# Substitutions in a minibinder against a NifB/NifX family protein

The starting design was a 67-residue minibinder that laid two helices against the target, a NifB/NifX family molybdenum-iron cluster-binding protein. Every structure and binding outcome described here is a computer prediction, not a measurement.

Target sequence: MALRVMKIALPETGGIVSGPGEAEMVRIYETEPSISIIEQYENPALTAPSARGIWMLRSALDRGASTIIVSGIGSHAFEFLEGKGDLYIAAGMGIEEAVENFKSGKLPKLDHPNHQSDHSHNNEQ

Starting binder sequence: QRRRRRSAGYRRFLALFEKFAEKYLEAVRRGEAAASAAFFLTEEEQREFDEAFRRWEEDFDQDEEDQ

Predicted structure:
Amino acid sequence: MALRVMKIALPETGGIVSGPGEAEMVRIYETEPSISIIEQYENPALTAPSARGIWMLRSALDRGASTIIVSGIGSHAFEFLEGKGDLYIAAGMGIEEAVENFKSGKLPKLDHPNHQSDHSHNNEQ
Amino acid sequence: QRRRRRSAGYRRFLALFEKFAEKYLEAVRRGEAAASAAFFLTEEEQREFDEAFRRWEEDFDQDEEDQ
């Protein structure tokens, strides 16, 4: 009998979910048999060339985390992750809240880059 | 929804990204590249990478629909 260990990654600053290109740290959580932290490391995006969010995503994928929870994401980083992992949005949430909401299925998942309303949250919906 | 994003611009960007990513991320893991990517890319390589990303940005938003 084989169990699938699902790892999730969250870019964060000061315990608050942040953007992949701007967060200070990345946390990796294991979801089986329950959610527990595996790793926390400095976000390589901060010292990378352009396309900073993509460098964070690659660092998470290299660690086996194919589910990524972010405060927001640009279309290019979304396209990079397409076919490699899944994206969830937890804007402004603390890490504990984001993990709980992910577990209970309450976080919005980004399935397509064409959800324009997400890009217009501040001004127009 | 649109796999058209796998354009020539994206493929060029990805080729450069993969060329540099393994070395750069490994160096970051070892604590060697904390200052900047400039330690691993020549000025020309940095320009090539930044330009490839910029062209991909342009292709992504306003590519061949007009061309």

The binder's first helix placed Phe13, Leu14, Phe17, Ala21 and Tyr24 on a largely hydrophobic target patch formed by Ala51, Ile54, Trp55 and Phe80. Its second helix ran from the target's Pro49–Ala51 loop to the target helix bearing His76, making contact through Phe49, Asp50, Phe53, Trp56, Glu57 and Phe60. Binder Arg6 and Glu18 formed salt bridges with target Glu79 and Arg58, respectively, and Ala37 in the binder's connecting loop made a backbone hydrogen bond with target Thr47. Each round tested one substitution on the running best, initially this design.

Round 1. R29F was predicted to leave binding about the same. Neither arginine nor phenylalanine at this position in the binder's first helix held a steady contact with the target, so the ring apparently had nothing to cover. The starting design remained the running best.

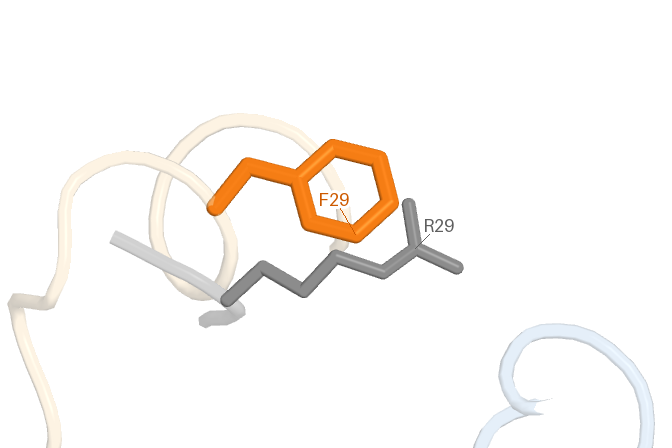
R29F, with the old binder laid onto the new pose, has no target residue near enough to draw; close-ups show the old side chain gray, the new one orange and target residues blue. Here and below, any dashes link polar atoms that lie close in one sampled model; the text follows the consensus of the predictions, so the two can differ.

Round 2. L25F was predicted to boost binding. Leu25, in the binder's first helix, had only grazed target Arg58 and Asp62, whereas phenylalanine settled against Arg58 and Ser59. The larger, flat side chain probably filled space that leucine left open, and an arginine offers a good surface for a ring to lie on. This variant became the running best.

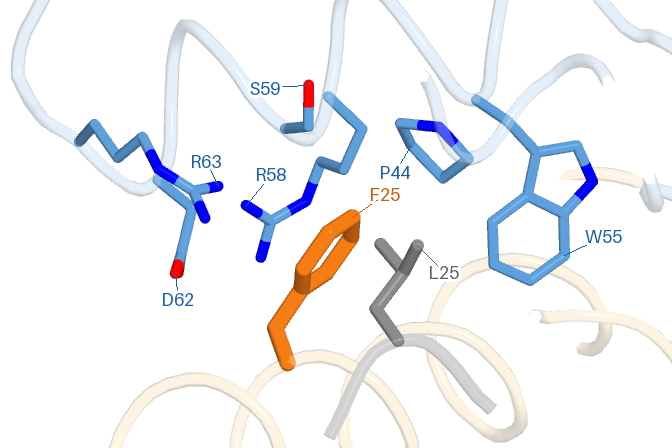
L25F is shown with target Trp55, Arg58, Ser59 and Asp62.

Round 3. A37Q made no appreciable difference to predicted binding. Alanine in the binder's loop had hydrogen-bonded to target Thr47 through the backbone, while glutamine merely brushed that residue. Binder Phe49 also lost its packing against target Pro49, Ser50 and Trp55. The contacts do not explain why these losses cost so little. The substitution was not kept.

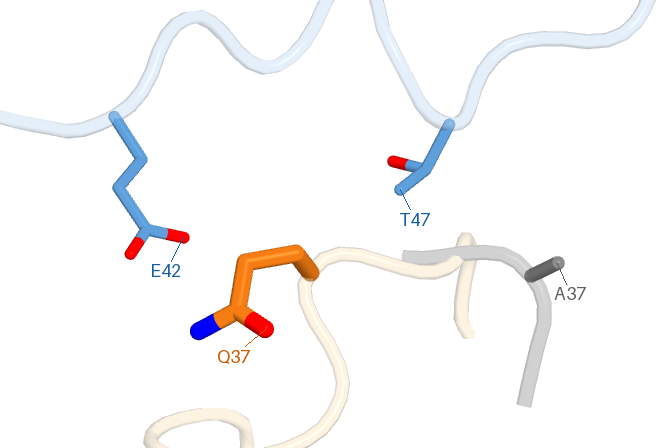
A37Q is shown with target Glu42 and Thr47, the old binder laid onto the new pose.

Round 4. With R6S, predicted binding held steady. Arg6, in the loop before the binder's first helix, had formed a salt bridge with target Glu79 and a hydrogen bond to its backbone; serine hardly reached it. Exposed charge pairs compete with water and often contribute little, which may have been the case here. Arginine stayed.

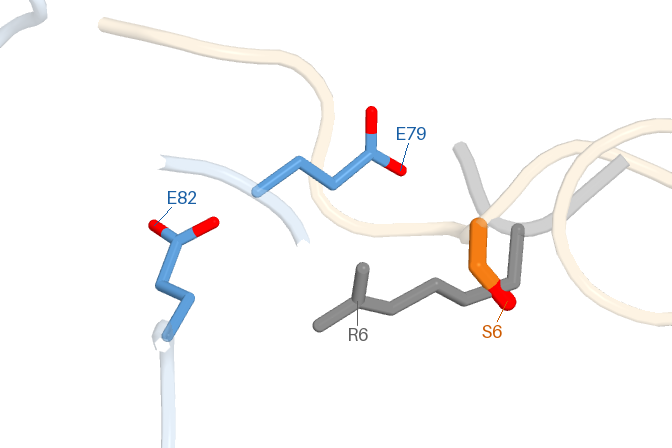
R6S is shown with target Glu79 and Glu82.

Round 5. D50Y had essentially no effect on predicted binding. Asp50, in the binder's second helix, had hydrogen-bonded to target Ser50. Tyrosine gave up that bond and made only glancing contact with target Pro49 and Ser50, suggesting that the bond was dispensable and the ring found no pocket. The running best was unchanged.

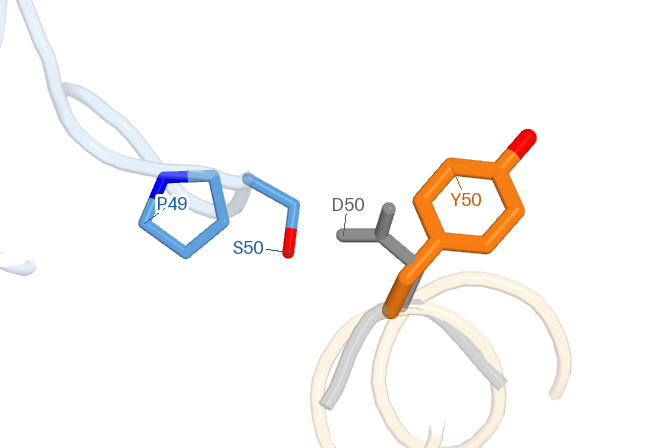
D50Y is shown with target Pro49 and Ser50.

Round 6. F53Y left the binding prediction roughly where it was. Phe53, in the binder's second helix, had rested on target Ala51 and His76. Tyrosine kept both contacts and added target Ser50, whose backbone also gained a hydrogen bond from binder Asp50. The site seemed to accommodate a hydroxyl without rewarding it, and phenylalanine was retained.

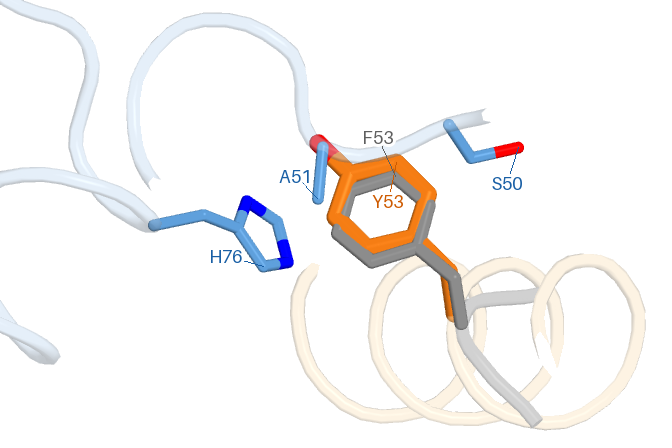
F53Y is shown with target Ser50, Ala51 and His76.

Round 7. F17Y was predicted to diminish binding. Phe17, in the binder's first helix, sat among target Ile54, Trp55, Arg58 and Phe80, and tyrosine touched the same residues, so the contacts alone do not explain the loss. Plausibly, the hydroxyl crowded this mostly nonpolar site or shed water without finding a hydrogen-bond partner. The variant was set aside.

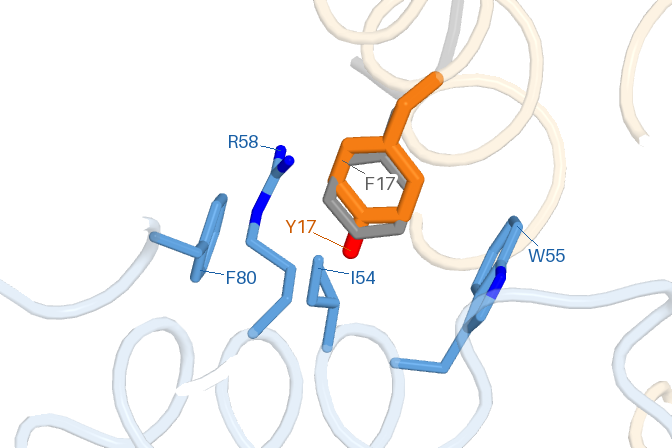
F17Y is shown with target Ile54, Trp55, Arg58 and Phe80.

Round 8. For F60L, predicted binding was largely unaltered. Phe60, late in the binder's second helix, had lain against target Ser75, His76 and Glu79. Leucine kept the first two contacts, and binder Trp56 gained a hydrogen bond to target Glu79. An aromatic ring appeared unnecessary here, but with no gain the substitution was not adopted.

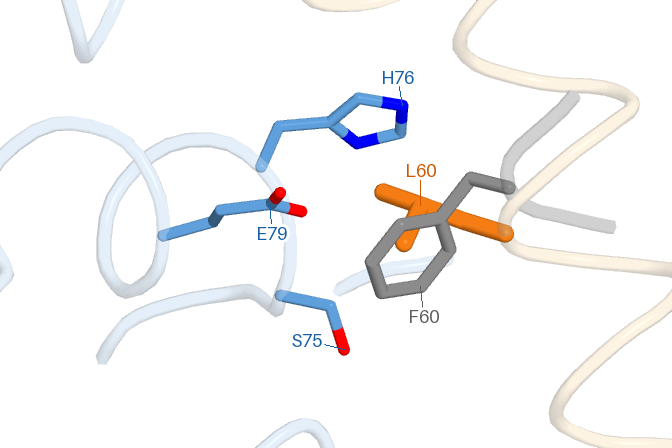
F60L is shown with target Ser75, His76 and Glu79.

Round 9. F49H was predicted to boost binding. Phe49, in the binder's second helix, had packed against target Pro49, Ser50, Ala51 and Trp55. Histidine still packed against Ser50 and Trp55 and now hydrogen-bonded to both, while binder Asp50 gained contact with target Pro49. A compact ring with polar nitrogens probably suited this partly polar site better than a purely hydrophobic one. The new running best carried L25F+F49H.

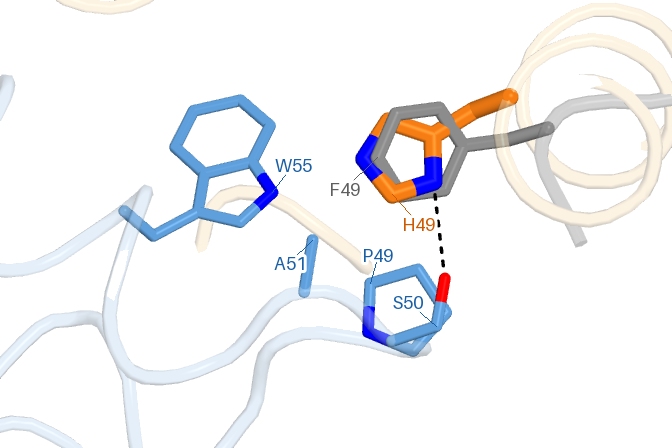
F49H is shown with target Pro49, Ser50, Ala51 and Trp55.

Round 10. F17R was predicted to diminish binding sharply. Where binder Phe17 had nestled among target Ile54, Trp55, Arg58 and Phe80, the arginine variant yielded no reliable bound arrangement from which to read contacts. Burying a positive charge beside target Arg58 would likely be costly. Together with round 7, this suggested a site intolerant of polar groups. Phenylalanine stayed.

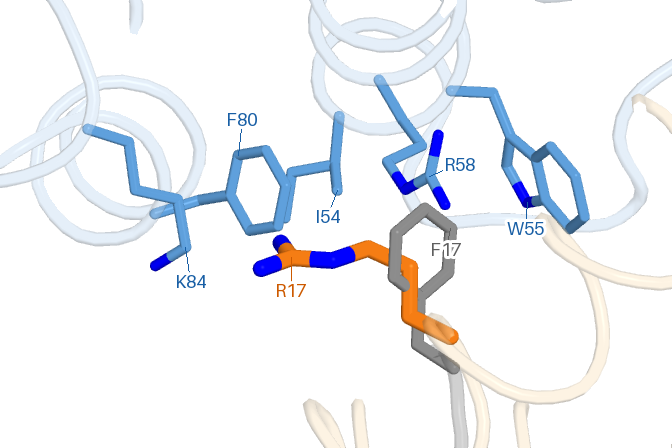
F17R, laid onto the earlier design's pose, is shown with target Ile54, Trp55, Arg58, Phe80 and Lys84.

Round 11. H49R, by the prediction, greatly diminished binding. Binder His49 had both packed against and hydrogen-bonded to target Ser50 and Trp55; arginine touched only target Pro49. Binder Ala21 and Phe60 also lost contact with target Arg58 and Glu79, respectively. Polarity alone was evidently insufficient, perhaps because a long, charged chain could not fit where either ring had. Histidine was retained.

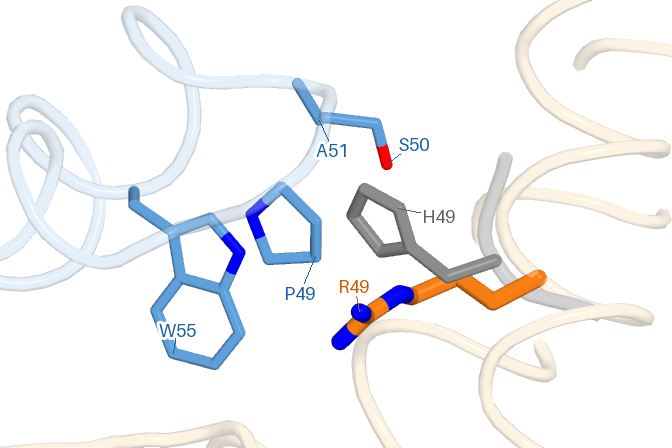
H49R is shown with target Pro49, Ser50, Ala51 and Trp55.

Round 12. W56M diminished predicted binding. Trp56, in the binder's second helix, had spanned target Ile54, His76 and Glu79, but methionine reached only His76. Binder Arg6 regained its salt bridge with target Glu79 and binder His49 touched target Pro49, without making up the difference. Methionine is hydrophobic but probably too narrow to replace the broad indole ring. It was not kept.

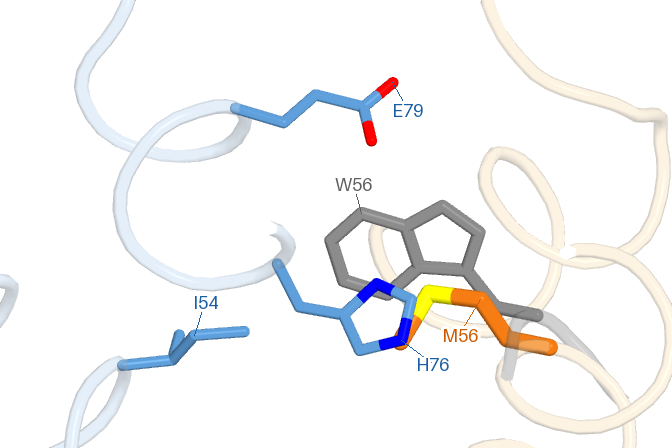
W56M is shown with target Ile54, His76 and Glu79.

Round 13. R6A was predicted to be about neutral for binding. In the running best, binder Arg6 hydrogen-bonded to the backbone of target Glu82 while lying near the like-charged Lys84. Alanine made no lasting contact, and binder Phe60 lost touch with target Glu79. As in round 4, the arginine seemed expendable, consistent with its shifting partners. The running best stood.

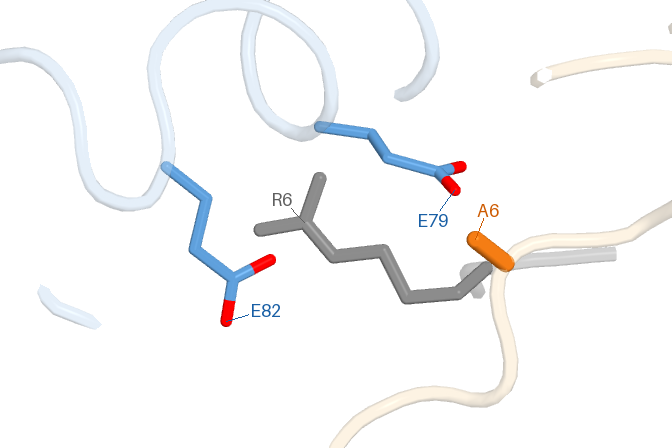
R6A is shown with target Glu79 and Glu82.

Round 14. W56Q was predicted to diminish binding severely. Glutamine exchanged the binder tryptophan's packing on target Ile54, His76 and Glu79 for a hydrogen bond to His76. Among other shifts, binder Phe13 lost target Ile54 and binder Phe60 lost target Ser75. A polar link apparently could not replace the buried surface, and the variant was discarded.

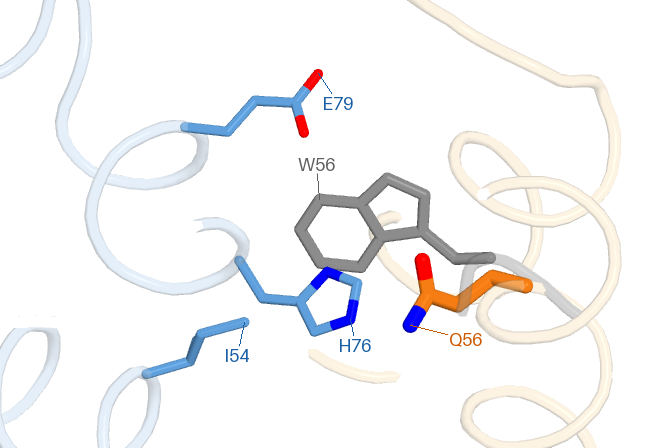
W56Q is shown with target Ile54, His76 and Glu79.

Round 15. After F60A, predicted binding was much as before. Binder Phe60 had covered target Ser75, His76 and Glu79, while alanine scarcely met His76. Salt bridges appeared from binder Arg6 to target Glu79 and from binder Glu22 to target Arg58. These may have compensated, but the similar result with leucine suggested that position 60 simply contributed little. Phenylalanine remained.

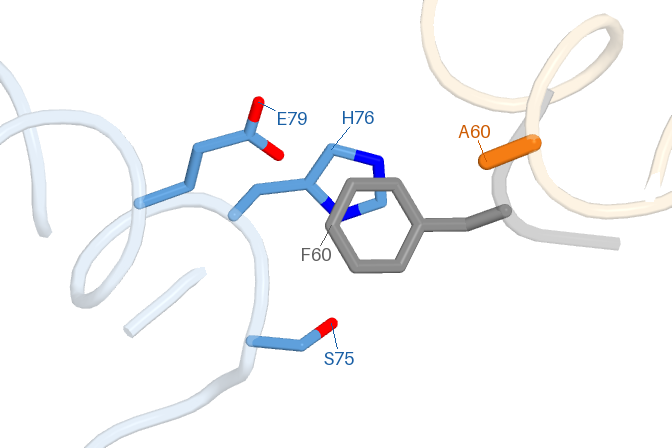
F60A is shown with target Ser75, His76 and Glu79.

Round 16. W56S was expected to diminish binding. In place of the binder tryptophan's contacts with target Ile54, His76 and Glu79, serine only skimmed His76. Binder Phe13 again lost target Ile54, while binder Tyr10 gained hydrogen bonds to the backbone of target His76 and Phe80. That may explain why serine cost less than glutamine despite being smaller. Trp56 stayed.

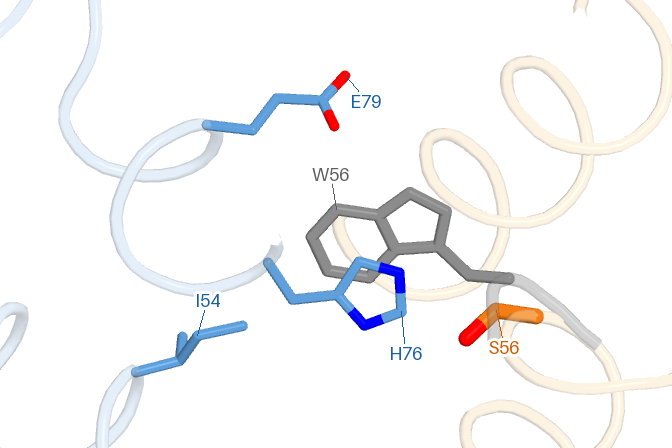
W56S is shown with target Ile54, His76 and Glu79.

Round 17. D50E did not noticeably move predicted binding. Glutamate kept binder Asp50's packing on target Pro49 but lost its hydrogen bond to target Ser50. Elsewhere, binder Gln46 and His49 picked up target Pro49, and binder Phe20 met target Trp55. As with tyrosine, losing the bond seemed to matter little. Aspartate was retained.

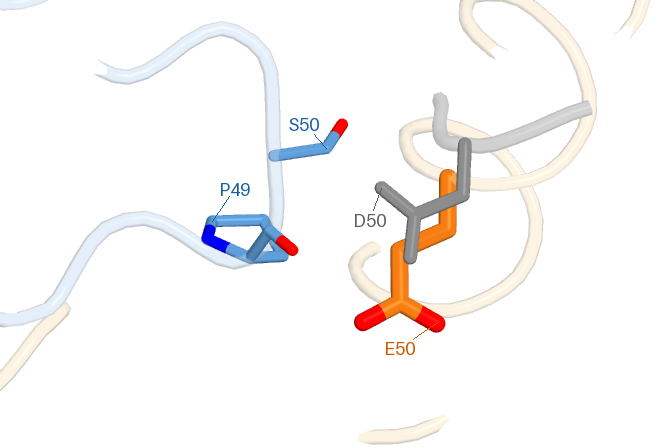
D50E is shown with target Pro49 and Ser50.

Round 18. Y10K gave about the same predicted binding. Tyr10, in the binder's first helix, had leaned on target Phe80; lysine instead lay against target Glu79 and formed a salt bridge with it. Binder Phe13 also lost target Ile54. The charge pair may simply have balanced the lost packing, and the running best did not change.

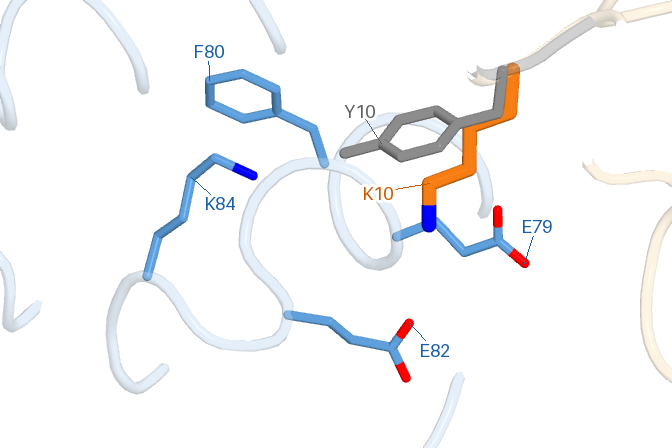
Y10K is shown with target Glu79, Phe80, Glu82 and Lys84.

Round 19. A37I was predicted to boost binding. In the running best, Ala37 of the binder's loop touched only target Trp55. Isoleucine packed against target Pro44, Ala48 and Trp55, and the backbones of binder Ile37 and Ala38 hydrogen-bonded to target Thr47. Binder Phe20 also gained target Trp55, though binder Phe53 and Phe60 lost some contact. The branched hydrocarbon probably filled a nonpolar hollow and steadied the loop, as glutamine had not in an earlier design. The substitution was kept.

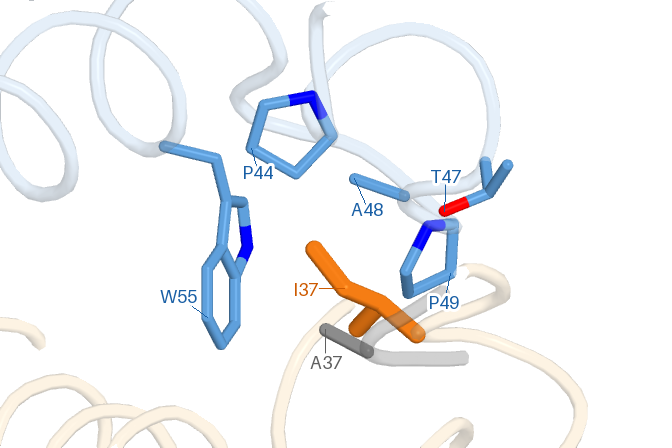
A37I is shown with target Pro44, Thr47, Ala48, Pro49 and Trp55.

The best design overall carried L25F+A37I+F49H. Its interface was modelled with confidence, and its predicted binding was far stronger than that of the starting design.

Final binder sequence: QRRRRRSAGYRRFLALFEKFAEKYFEAVRRGEAAASIAFFLTEEEQREHDEAFRRWEEDFDQDEEDQ

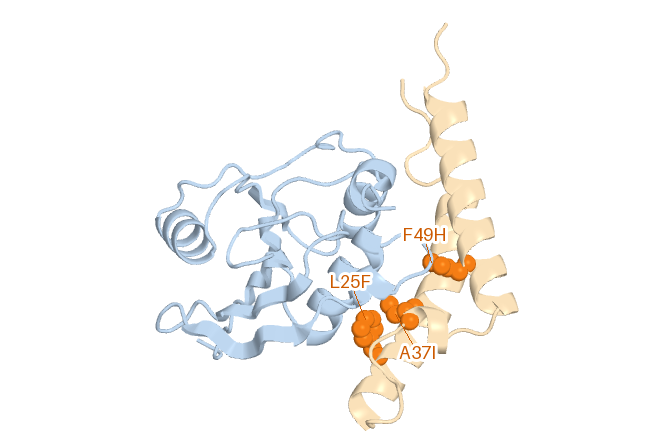
The whole final complex is shown with the target pale blue, the binder pale orange and side chains that differ from the start as orange spheres.

The predictions favored a binder that enclosed target Trp55 and covered the neighboring Ile54, Arg58 and Phe80. Binder position 17 called for a nonpolar ring, phenylalanine, and position 56 for tryptophan's breadth across target Ile54, His76 and Glu79. Around these anchors, the favored side chains were an aromatic at 25 against target Arg58 and Ser59, a branched hydrophobe at 37 against target Pro44, Ala48 and Trp55, and histidine at 49, hydrogen-bonding to target Ser50 and Trp55.

The choices to avoid, by these predictions, were a hydroxyl or positive charge at binder position 17, arginine at 49, and smaller side chains at 56, whether hydrophobic or polar. Binder positions 6, 10, 29, 50, 53 and 60 tolerated the substitutions tried, and making or breaking peripheral salt bridges showed little effect. Predicted binding improved where a side chain fitted the shape and polarity of the surface around target Trp55.